# Designing an antibody Fv against a RelE/ParE family toxin

The starting design is an antibody Fv that sits against the strands and first helix of its target, a type II toxin-antitoxin system RelE/ParE family toxin from unclassified Elusimicrobiota. Every structure and outcome here is computed, and none comes from a binding experiment.

Target: MWAIEYVHEAVKQLKSLPASDRRKVITKLEKTAETENPTLFPHVNFLAGKLKGFYRLRVSNIRVIFQMEHGSRTITVFTVLHRKNAYRKK

Starting design: VH: EVQLVESGGGVVQPGRSLRLSCAASGFTLSSYRMHWVRQAPGKGPEWVAVIFPNNGYTHSADSVKGRFTISRDNSFNTLYLQMNSLGPEDTAVYYCARLLHRPGGGTASRYFDFWGQGTLVTVSS VL: QSVLTQPPSVSGAPGQRVTISCTGSSSNMGARSFVHWYQQLPGRAPKLLIFDNNKRPSGVPDRFSGSKSGTSASLAITGLQTEDEAYYYCQSSTFDASDIVFGGGTKVTVL

Here is the predicted structure of the unmutated complex.
């Protein structure tokens, strides 16, 4: 089982979602974290270019950008935005 | 045996820059979330900056954002803090510290299991 | 930046019990946060004493204990000894990776 945490910007983005969308994202992340290998979870894709080393989880029209710390078995969420606005600031 | 040894502190004038180093031994620095934490005279510790394992993502406290940069050199197992535009409010003992997140713990469990002995930075005119 | 509130000092005689409070807000010490405690001996770096509210690392005597209720936490030292004279700091953590907040510290004096 993987732990889940959020960078500060992702916390703000979660809080800005409608409550139903926020619940969907949290539930899907929890299911992803319960798997042995989150990279194989449905709707998870590896990212390229400027976001190399990051993963994207799709939850309805919401995109979740995250990385994994294998040593601590932690999923760190960096971005939670609607598809049109799913940009991440590094 | 885990060791963290800070160096590079000293007395500097306001507006100047200083670079701190933290030599790590007994563990691989890039496998842990590493932090700088400072402690002003007579005050509690204040978190300054973090560098994440492997990918090297960094984040800094609002009080130092844009002025301080955390980095590491994996070849020398060494952590750095570049401090620019120093002011009197930056006077403190600076510690490097290793963050531990327990496997299977809660999502909010983050604490520092090892601290260096610190290096003093004094900013005075 | 937010600071957790601790009393500046507490004192007790050898063998007595002392407690140190640590108070925060719902944003830095709410239901989904953990409190950790550090001991700082004079001239030394902080050392982890209690983690995850009430757990002791290996090597920490059981006369040190912690608790958390609401936005307050407490460190208790029973059977106070002269070597316990030090500064004690609380630290909170939340699911926000940037929420690492310390208290101002409490000096424990052994009479």
């Amino acid at each position: 089982m993987w732990a889940i945490e959020y960078v500060h910007e992702a916390v703000k983005q979660l809080k800005s979602l409608p409550a139903s969308d926020r619940r969907k994202v949290i539930t899907k992340l929890e299911k992803t974290a319960e798997t042995e290998n989150p990279t194989l979870f449905p709707h998870v894709n590896f990212l390229a270019g400027k976001l190399k080393g990051f993963y994207r989880l799709r939850v309805s029209n919401i995109r979740v950008i995250f990385q994994m710390e294998h040593g601590s078995r932690t999923i760190t969420v960096f971005t939670v935005l609607h598809r049109k606005n799913a940009y991440r600031k590094k | 045996e885990v060791q963290l040894v800070e160096s590079g502190g000293g007395v500097v004038q306001p507006g100047r820059s200083l670079r701190l180093s933290c030599a790590a031994s007994g563990f691989t620095l890039s496998s842990y979330r590493m932090h700088w934490v400072r402690q002003a005279p007579g005050k509690g510790p204040e978190w300054v900056a973090v560098i994440f394992p492997n990918n090297g993502y960094t984040h800094s406290a609002d009080s130092v954002k844009g002025r301080f940069t955390i980095s590491r050199d994996n070849s020398f197992n060494t952590l750095y803090l570049q401090m620019n535009s120093l002011g009197p409010e930056d006077t403190a003992v600076y510690y490097c510290a290793r963050l531990l997140h327990r496997p299977g713990g809660g999502t909010a469990s983050r604490y520092f299991d090892f601290w260096g002995q610190g290096t003093l930075v004094t900013v005075s005119s | 930046q937010s600071v957790l509130t601790q009393p500046p000092s507490v004192s007790g005689a050898p063998g007595q019990r002392v407690t140190i409070s640590c108070t925060g807000s719902s944003s830095n010490m709410g239901a989904r946060s953990f409190v950790h405690w550090y001991q700082q001996l004079p001239g030394r770096a902080p050392k982890l004493l209690i983690f995850d509210n009430n757990k002791r690392p290996s090597g920490v005597p059981d006369r040190f204990s912690g608790s958390k209720s609401g936005t307050s936490a407490s460190l208790a030292i029973t059977g106070l000894q002269t070597e316990d004279e030090a500064y004690y700091y609380c630290q909170s953590s939340t699911f926000d990776a940037s929420d690492i907040v310390f208290g101002g510290g409490t000096k424990v004096t052994v009479l």

HC and LC mark residues of the Fv's heavy and light chains, numbered sequentially along each chain rather than by an antibody scheme.

HC R33 in CDR-H1 forms salt bridges with target E5 and E69. In CDR-H2, HC F52 rests on target T76, HC P53 on E69 and HC Y57 on V7 and F78, while HC N55 hydrogen-bonds to Q67. In CDR-H3, HC T107 touches target I4 and HC R110 pairs with E5. In CDR-L3, LC F95 and A97 hydrogen-bond to target Y6, backbone to backbone. LC F95 also lies against target Y6 and V11, and LC D96 meets H8 and V11, with a hydrogen bond to H8.

Each mutant is compared with the reference, the best design up to that point.

## 1. What does LC S98→D do in CDR-L3?

The mutation is predicted to leave binding about the same, so the starting design remains the reference. Serine only grazes target H8 in the helix, whereas aspartate settles against it. Elsewhere, HC T107 loses its packing on target I4. The gain and loss may cancel, or both may be too minor to matter.

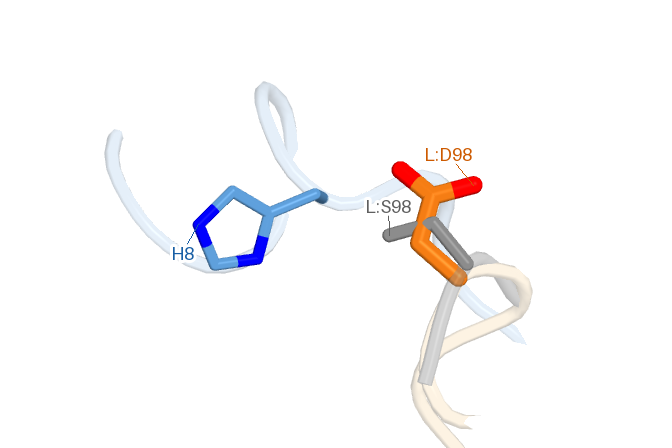
LC S98→D beside target H8, with the old side chain in gray, the new one in orange and target residues in blue. The close-ups each come from a single predicted structure, whose polar contacts are dashed; some don't hold up in repeat predictions, and the text doesn't count them.

## 2. How does HC H101→L in CDR-H3 fare?

This mutant is expected to be a stronger binder and becomes the reference. Histidine hovers near target A3, E5, S72 and T74 with little contact. Leucine packs against S72 and T74, although HC T107 eases off target I4. A branched, nonpolar side chain probably fits these small residues better, and it has no polar atoms that need hydrogen-bond partners.

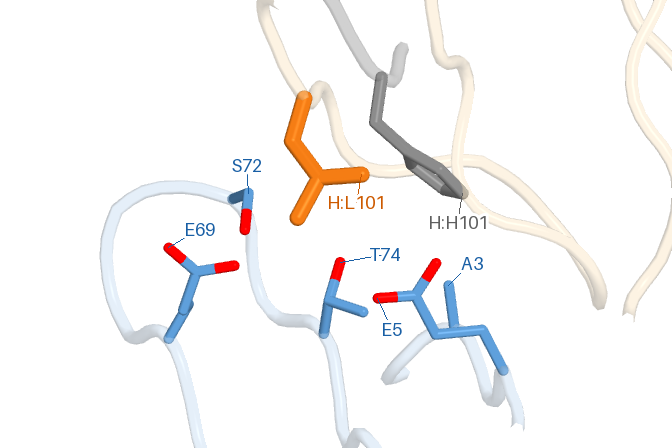
HC H101→L with target A3, E5, E69, S72 and T74.

## 3. What happens with HC R33→E, HC G104→S and LC F95→L together?

The combination is predicted to weaken binding greatly and is dropped. No reliable placement emerges for the mutant, so only the old contacts offer clues. Glutamate at HC 33 would put a negative charge where arginine pairs with target E5 and E69. Leucine at LC 95 removes the ring that lies on target Y6 and V11. HC G104 in CDR-H3 has no lasting contact, though glycine may help the loop bend. Charge reversal is a plausible cause, but the blame cannot be assigned to any one mutation.

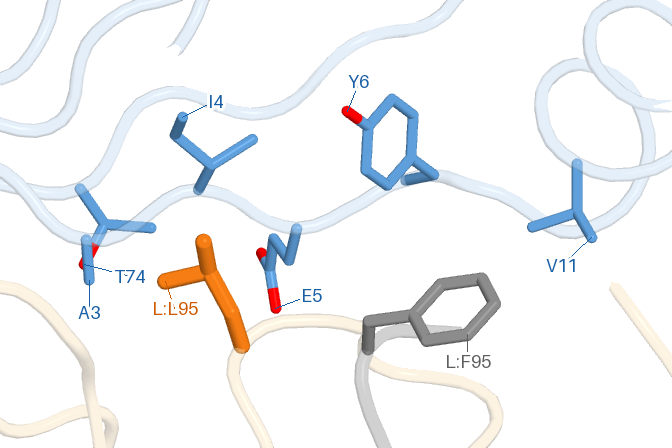
LC F95→L laid onto the reference pose, with target residues including E5, Y6 and V11.

## 4. What is the effect of LC A97→K in CDR-L3?

A much weaker binder is expected, and alanine stays. LC A97 forms a backbone hydrogen bond with target Y6, while the lysine mutant cannot be positioned with confidence. Lysine could in principle make the same bond, so its long, charged side chain is the likely obstacle where the two backbones run close together.

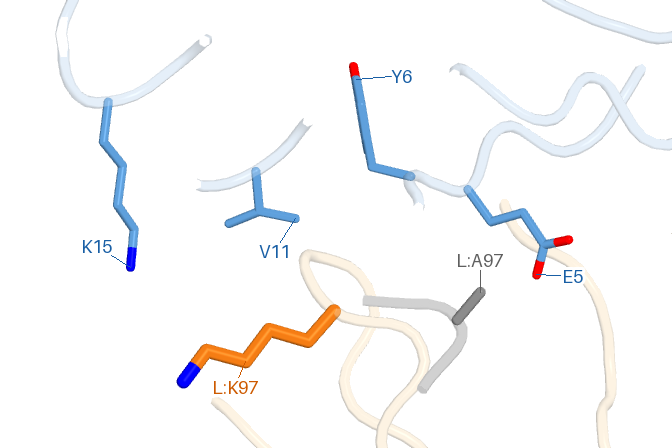
LC A97→K laid onto the reference pose, with target E5, Y6, V11 and K15.

## 5. What follows from HC F52→Q in CDR-H2?

Glutamine here is predicted to weaken binding sharply, leaving the reference unchanged. Phenylalanine covers T76 and F78 on the target's strands, and without it the model finds no convincing pose. A flexible, polar amide is probably a poor substitute for a flat ring on this largely nonpolar patch.

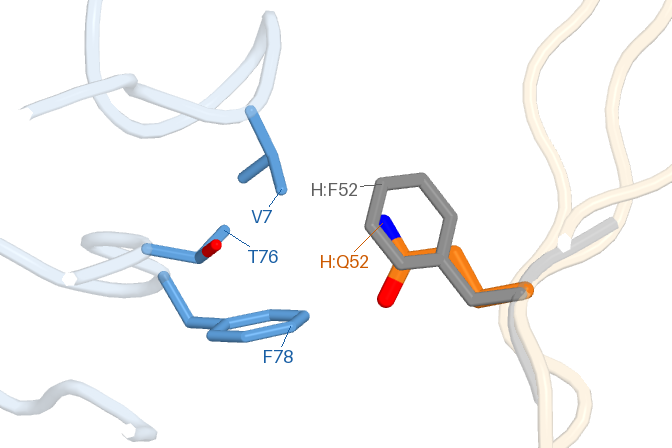
HC F52→Q laid onto the reference pose, with target V7, T76 and F78.

## 6. How does HC Y57→R in CDR-H2 compare?

The mutant is expected to be a weaker binder and is set aside. Tyrosine lies against target V7 and F78. With arginine the Fv docks differently, and the new residue touches target A3 and hydrogen-bonds to T74 and the backbone of S72. These contacts belong to another pose, so they do not add to the old interface. The shift suggests that the ring helps hold the Fv on the V7 and F78 patch.

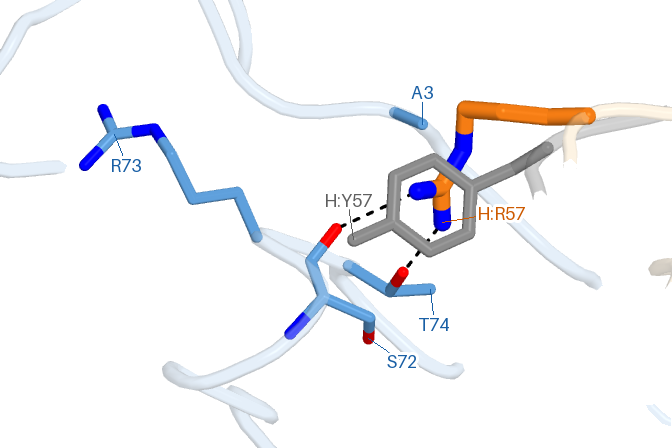
HC Y57→R with the old binder laid onto the new pose, near target A3, S72, R73 and T74.

## 7. What does HC R110→S do in CDR-H3?

It is predicted to weaken binding, so arginine is kept. The salt bridge with target E5 disappears, and the short, neutral serine makes no sustained contact. LC F95 also loses its packing on target Y6, and LC D96 its hydrogen bond to target H8. The charge pair may therefore help steady the neighboring light-chain loop.

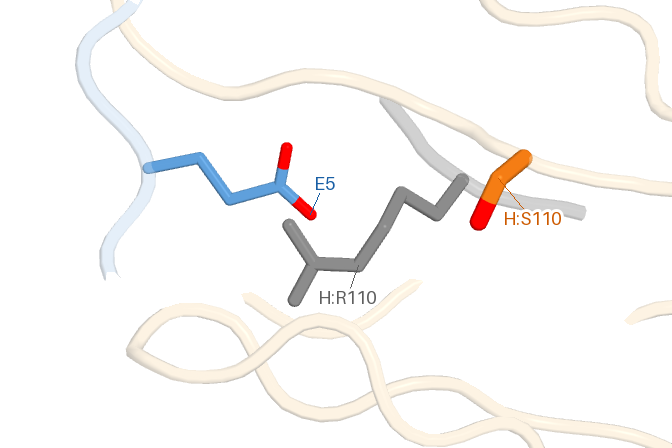
HC R110→S with target E5.

## 8. What comes of HC A108→P in CDR-H3?

This mutation is predicted to strengthen binding greatly, and the mutant becomes the reference. Alanine only brushes target A3 and E5, but the proline ring nestles against A3, E5 and T74. Nearby, HC G106 gains a backbone hydrogen bond with target I4. Proline restricts its own backbone, so it may both fill space and hold the loop in a shape that pairs with the target strand. The gain comes despite HC R33 losing its salt bridge to target E69.

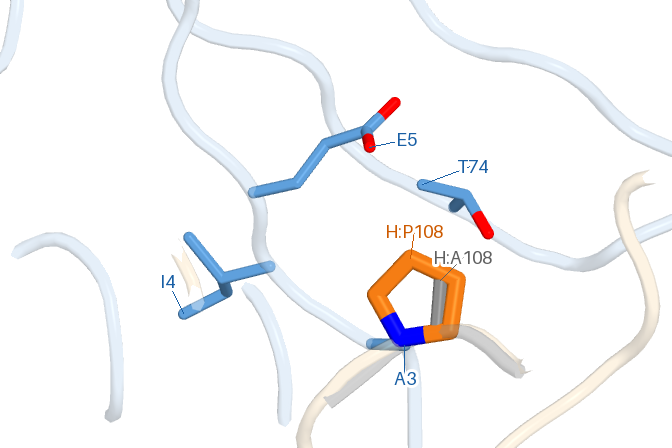
HC A108→P with target A3, I4, E5 and T74.

## 9. How does HC R110→H in CDR-H3 turn out?

The result is expected to be a far weaker binder, and the reference stands. Histidine is shorter than arginine and mostly uncharged at neutral pH, and it scarcely reaches target E5. HC R33 regains its salt bridge with target E69, which evidently does not compensate. Together with the serine mutant, this suggests that the position needs both reach and positive charge.

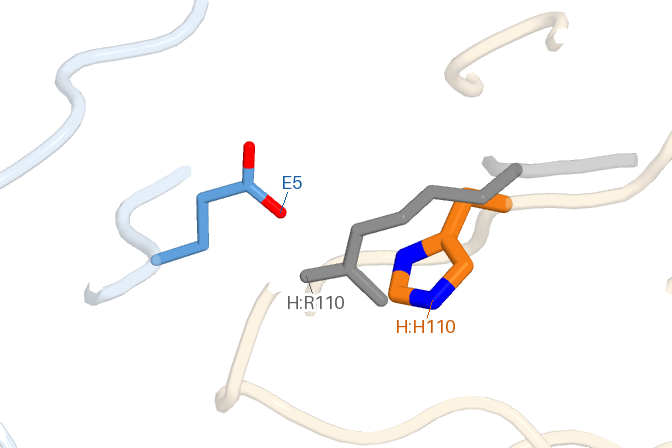
HC R110→H with target E5.

## 10. What does HC G106→S change in CDR-H3?

Predicted binding is essentially unchanged, and glycine stays. Serine preserves the hydrogen bond with target I4, as befits a contact made through the backbone. LC A97 stops packing against target E5, with no evident cost.

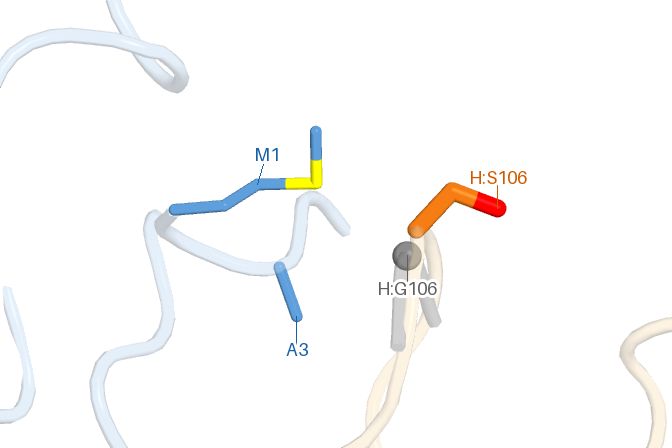
HC G106→S with target M1 and A3.

## 11. What happens with HC P53→E, HC N54→R and LC D96→Q together?

The trio is predicted to strengthen binding, and all three mutations pass into the new reference. In the previous reference, neither HC P53 nor HC N54 keeps a steady contact from CDR-H2. Now HC R54 forms a salt bridge with target E69, while HC E53 brings a like charge close to that same glutamate. In CDR-L3, LC Q96 still lies against target H8 and V11 but lacks the aspartate's hydrogen bond to H8. The new salt bridge is a plausible source of the gain, though no mutant separates the three effects.

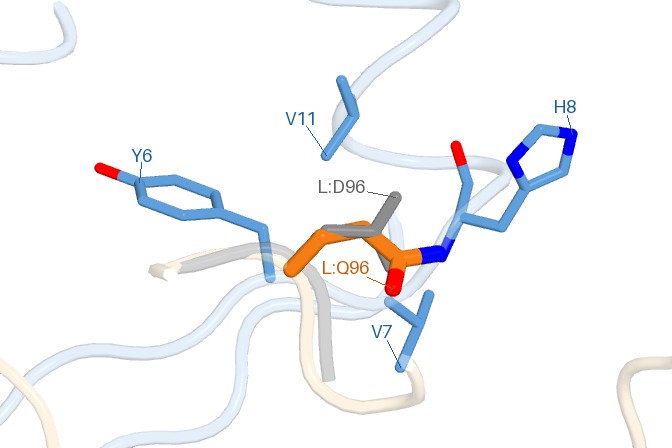
LC D96→Q with target Y6, V7, H8 and V11.

## 12. What is the effect of HC N55→T in CDR-H2?

The mutant is expected to bind about as well as the reference and is not adopted. Asparagine hydrogen-bonds to target Q67 and touches F78. Threonine gives up both and leans on target F54 in a loop instead. The new packing may offset the loss, or the bond to Q67 may contribute little.

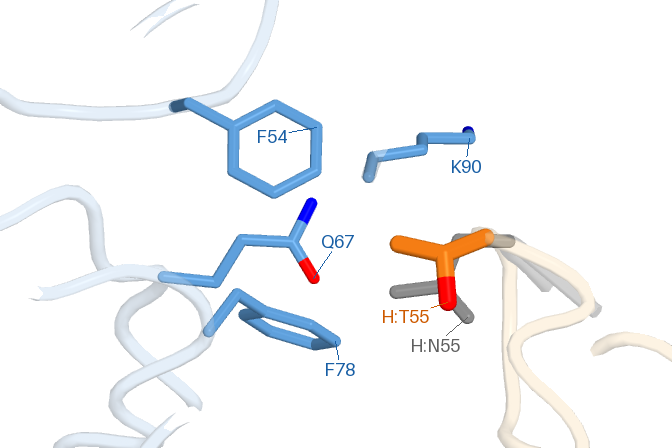
HC N55→T with target F54, Q67, F78 and K90.

## 13. How does HC G106→P in CDR-H3 fare?

No real change in binding is predicted, so the reference keeps glycine. The backbone hydrogen bond with target I4 survives. Proline has no backbone NH to donate, which implies that this position bonds through its carbonyl. That would explain why glycine, serine and proline all serve.

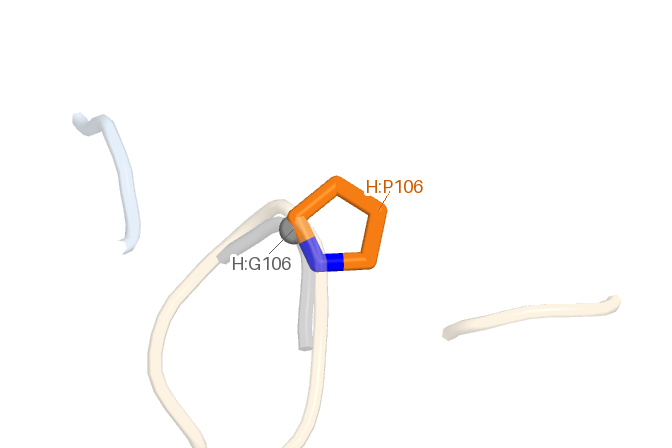
Close-up of HC G106→P, with no target residue near enough to be drawn.

## 14. What does LC Q96→M do in CDR-L3?

Binding is expected to stay much as it is, and glutamine remains. Methionine rests against target H8 and V11 just as glutamine does. The two are similar in length, which suggests that covering this part of the helix matters more than having a polar tip.

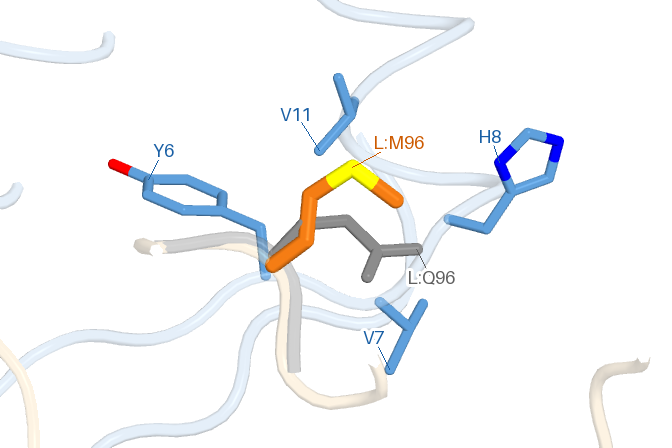
LC Q96→M with target Y6, V7, H8 and V11.

## 15. What follows from HC T107→V in CDR-H3?

This mutation is predicted neither to strengthen nor to weaken binding appreciably, and it is not carried forward. Threonine and valine have nearly the same shape, and each only skims target A3 and I4. Trading a hydroxyl for a methyl probably matters little with so little contact.

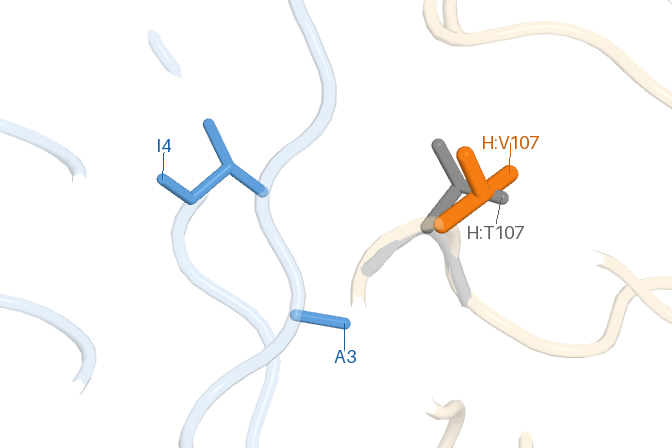
HC T107→V with target A3 and I4.

## The final design and what the target favors

The best design is the mutant from section 11. It carries HC P53→E, N54→R, H101→L and A108→P, plus LC D96→Q. It is expected to be a much stronger binder than the starting design, and its interface is predicted with confidence.

Final design: VH: EVQLVESGGGVVQPGRSLRLSCAASGFTLSSYRMHWVRQAPGKGPEWVAVIFERNGYTHSADSVKGRFTISRDNSFNTLYLQMNSLGPEDTAVYYCARLLLRPGGGTPSRYFDFWGQGTLVTVSS VL: QSVLTQPPSVSGAPGQRVTISCTGSSSNMGARSFVHWYQQLPGRAPKLLIFDNNKRPSGVPDRFSGSKSGTSASLAITGLQTEDEAYYYCQSSTFQASDIVFGGGTKVTVL

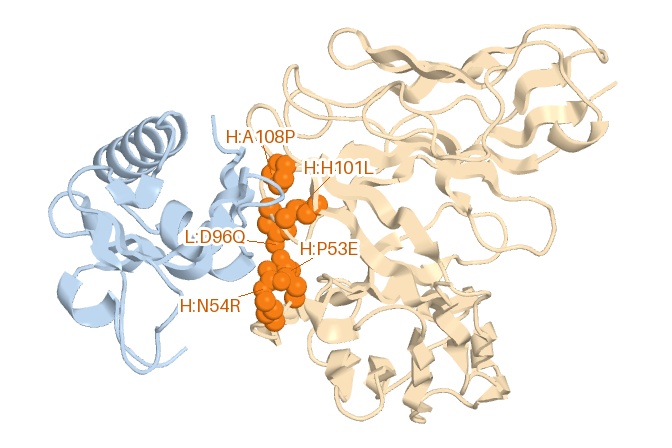
The whole final complex, with the target in pale blue, the binder in pale orange and side chains that differ from the start as orange spheres.

The predictions favor a binder that follows the target's first strand, with backbone hydrogen bonds from HC 106 to target I4 and from LC F95 and A97 to target Y6. Compact nonpolar side chains suit the surface around target A3 and T74, particularly proline at HC 108 and also leucine at HC 101. Aromatic rings at HC 52 and 57 cover target V7 and F78, while the ring of LC F95 lies on target Y6 and V11.

The target's glutamates appear to favor long, positive partners. HC R110 and R33 pair with target E5 and HC R54 with target E69, although only HC 110 is tested on its own. There is more freedom at HC 55, 106 and 107 and at LC 96 and 98, where the single mutations tried make little predicted difference.

The predictions argue against a long, charged side chain at LC 97, against polar replacements for the rings at HC 52 and 57, and against a shorter, neutral residue at HC 110. A negative charge at HC 33, facing the target's acidic residues, is also suspect.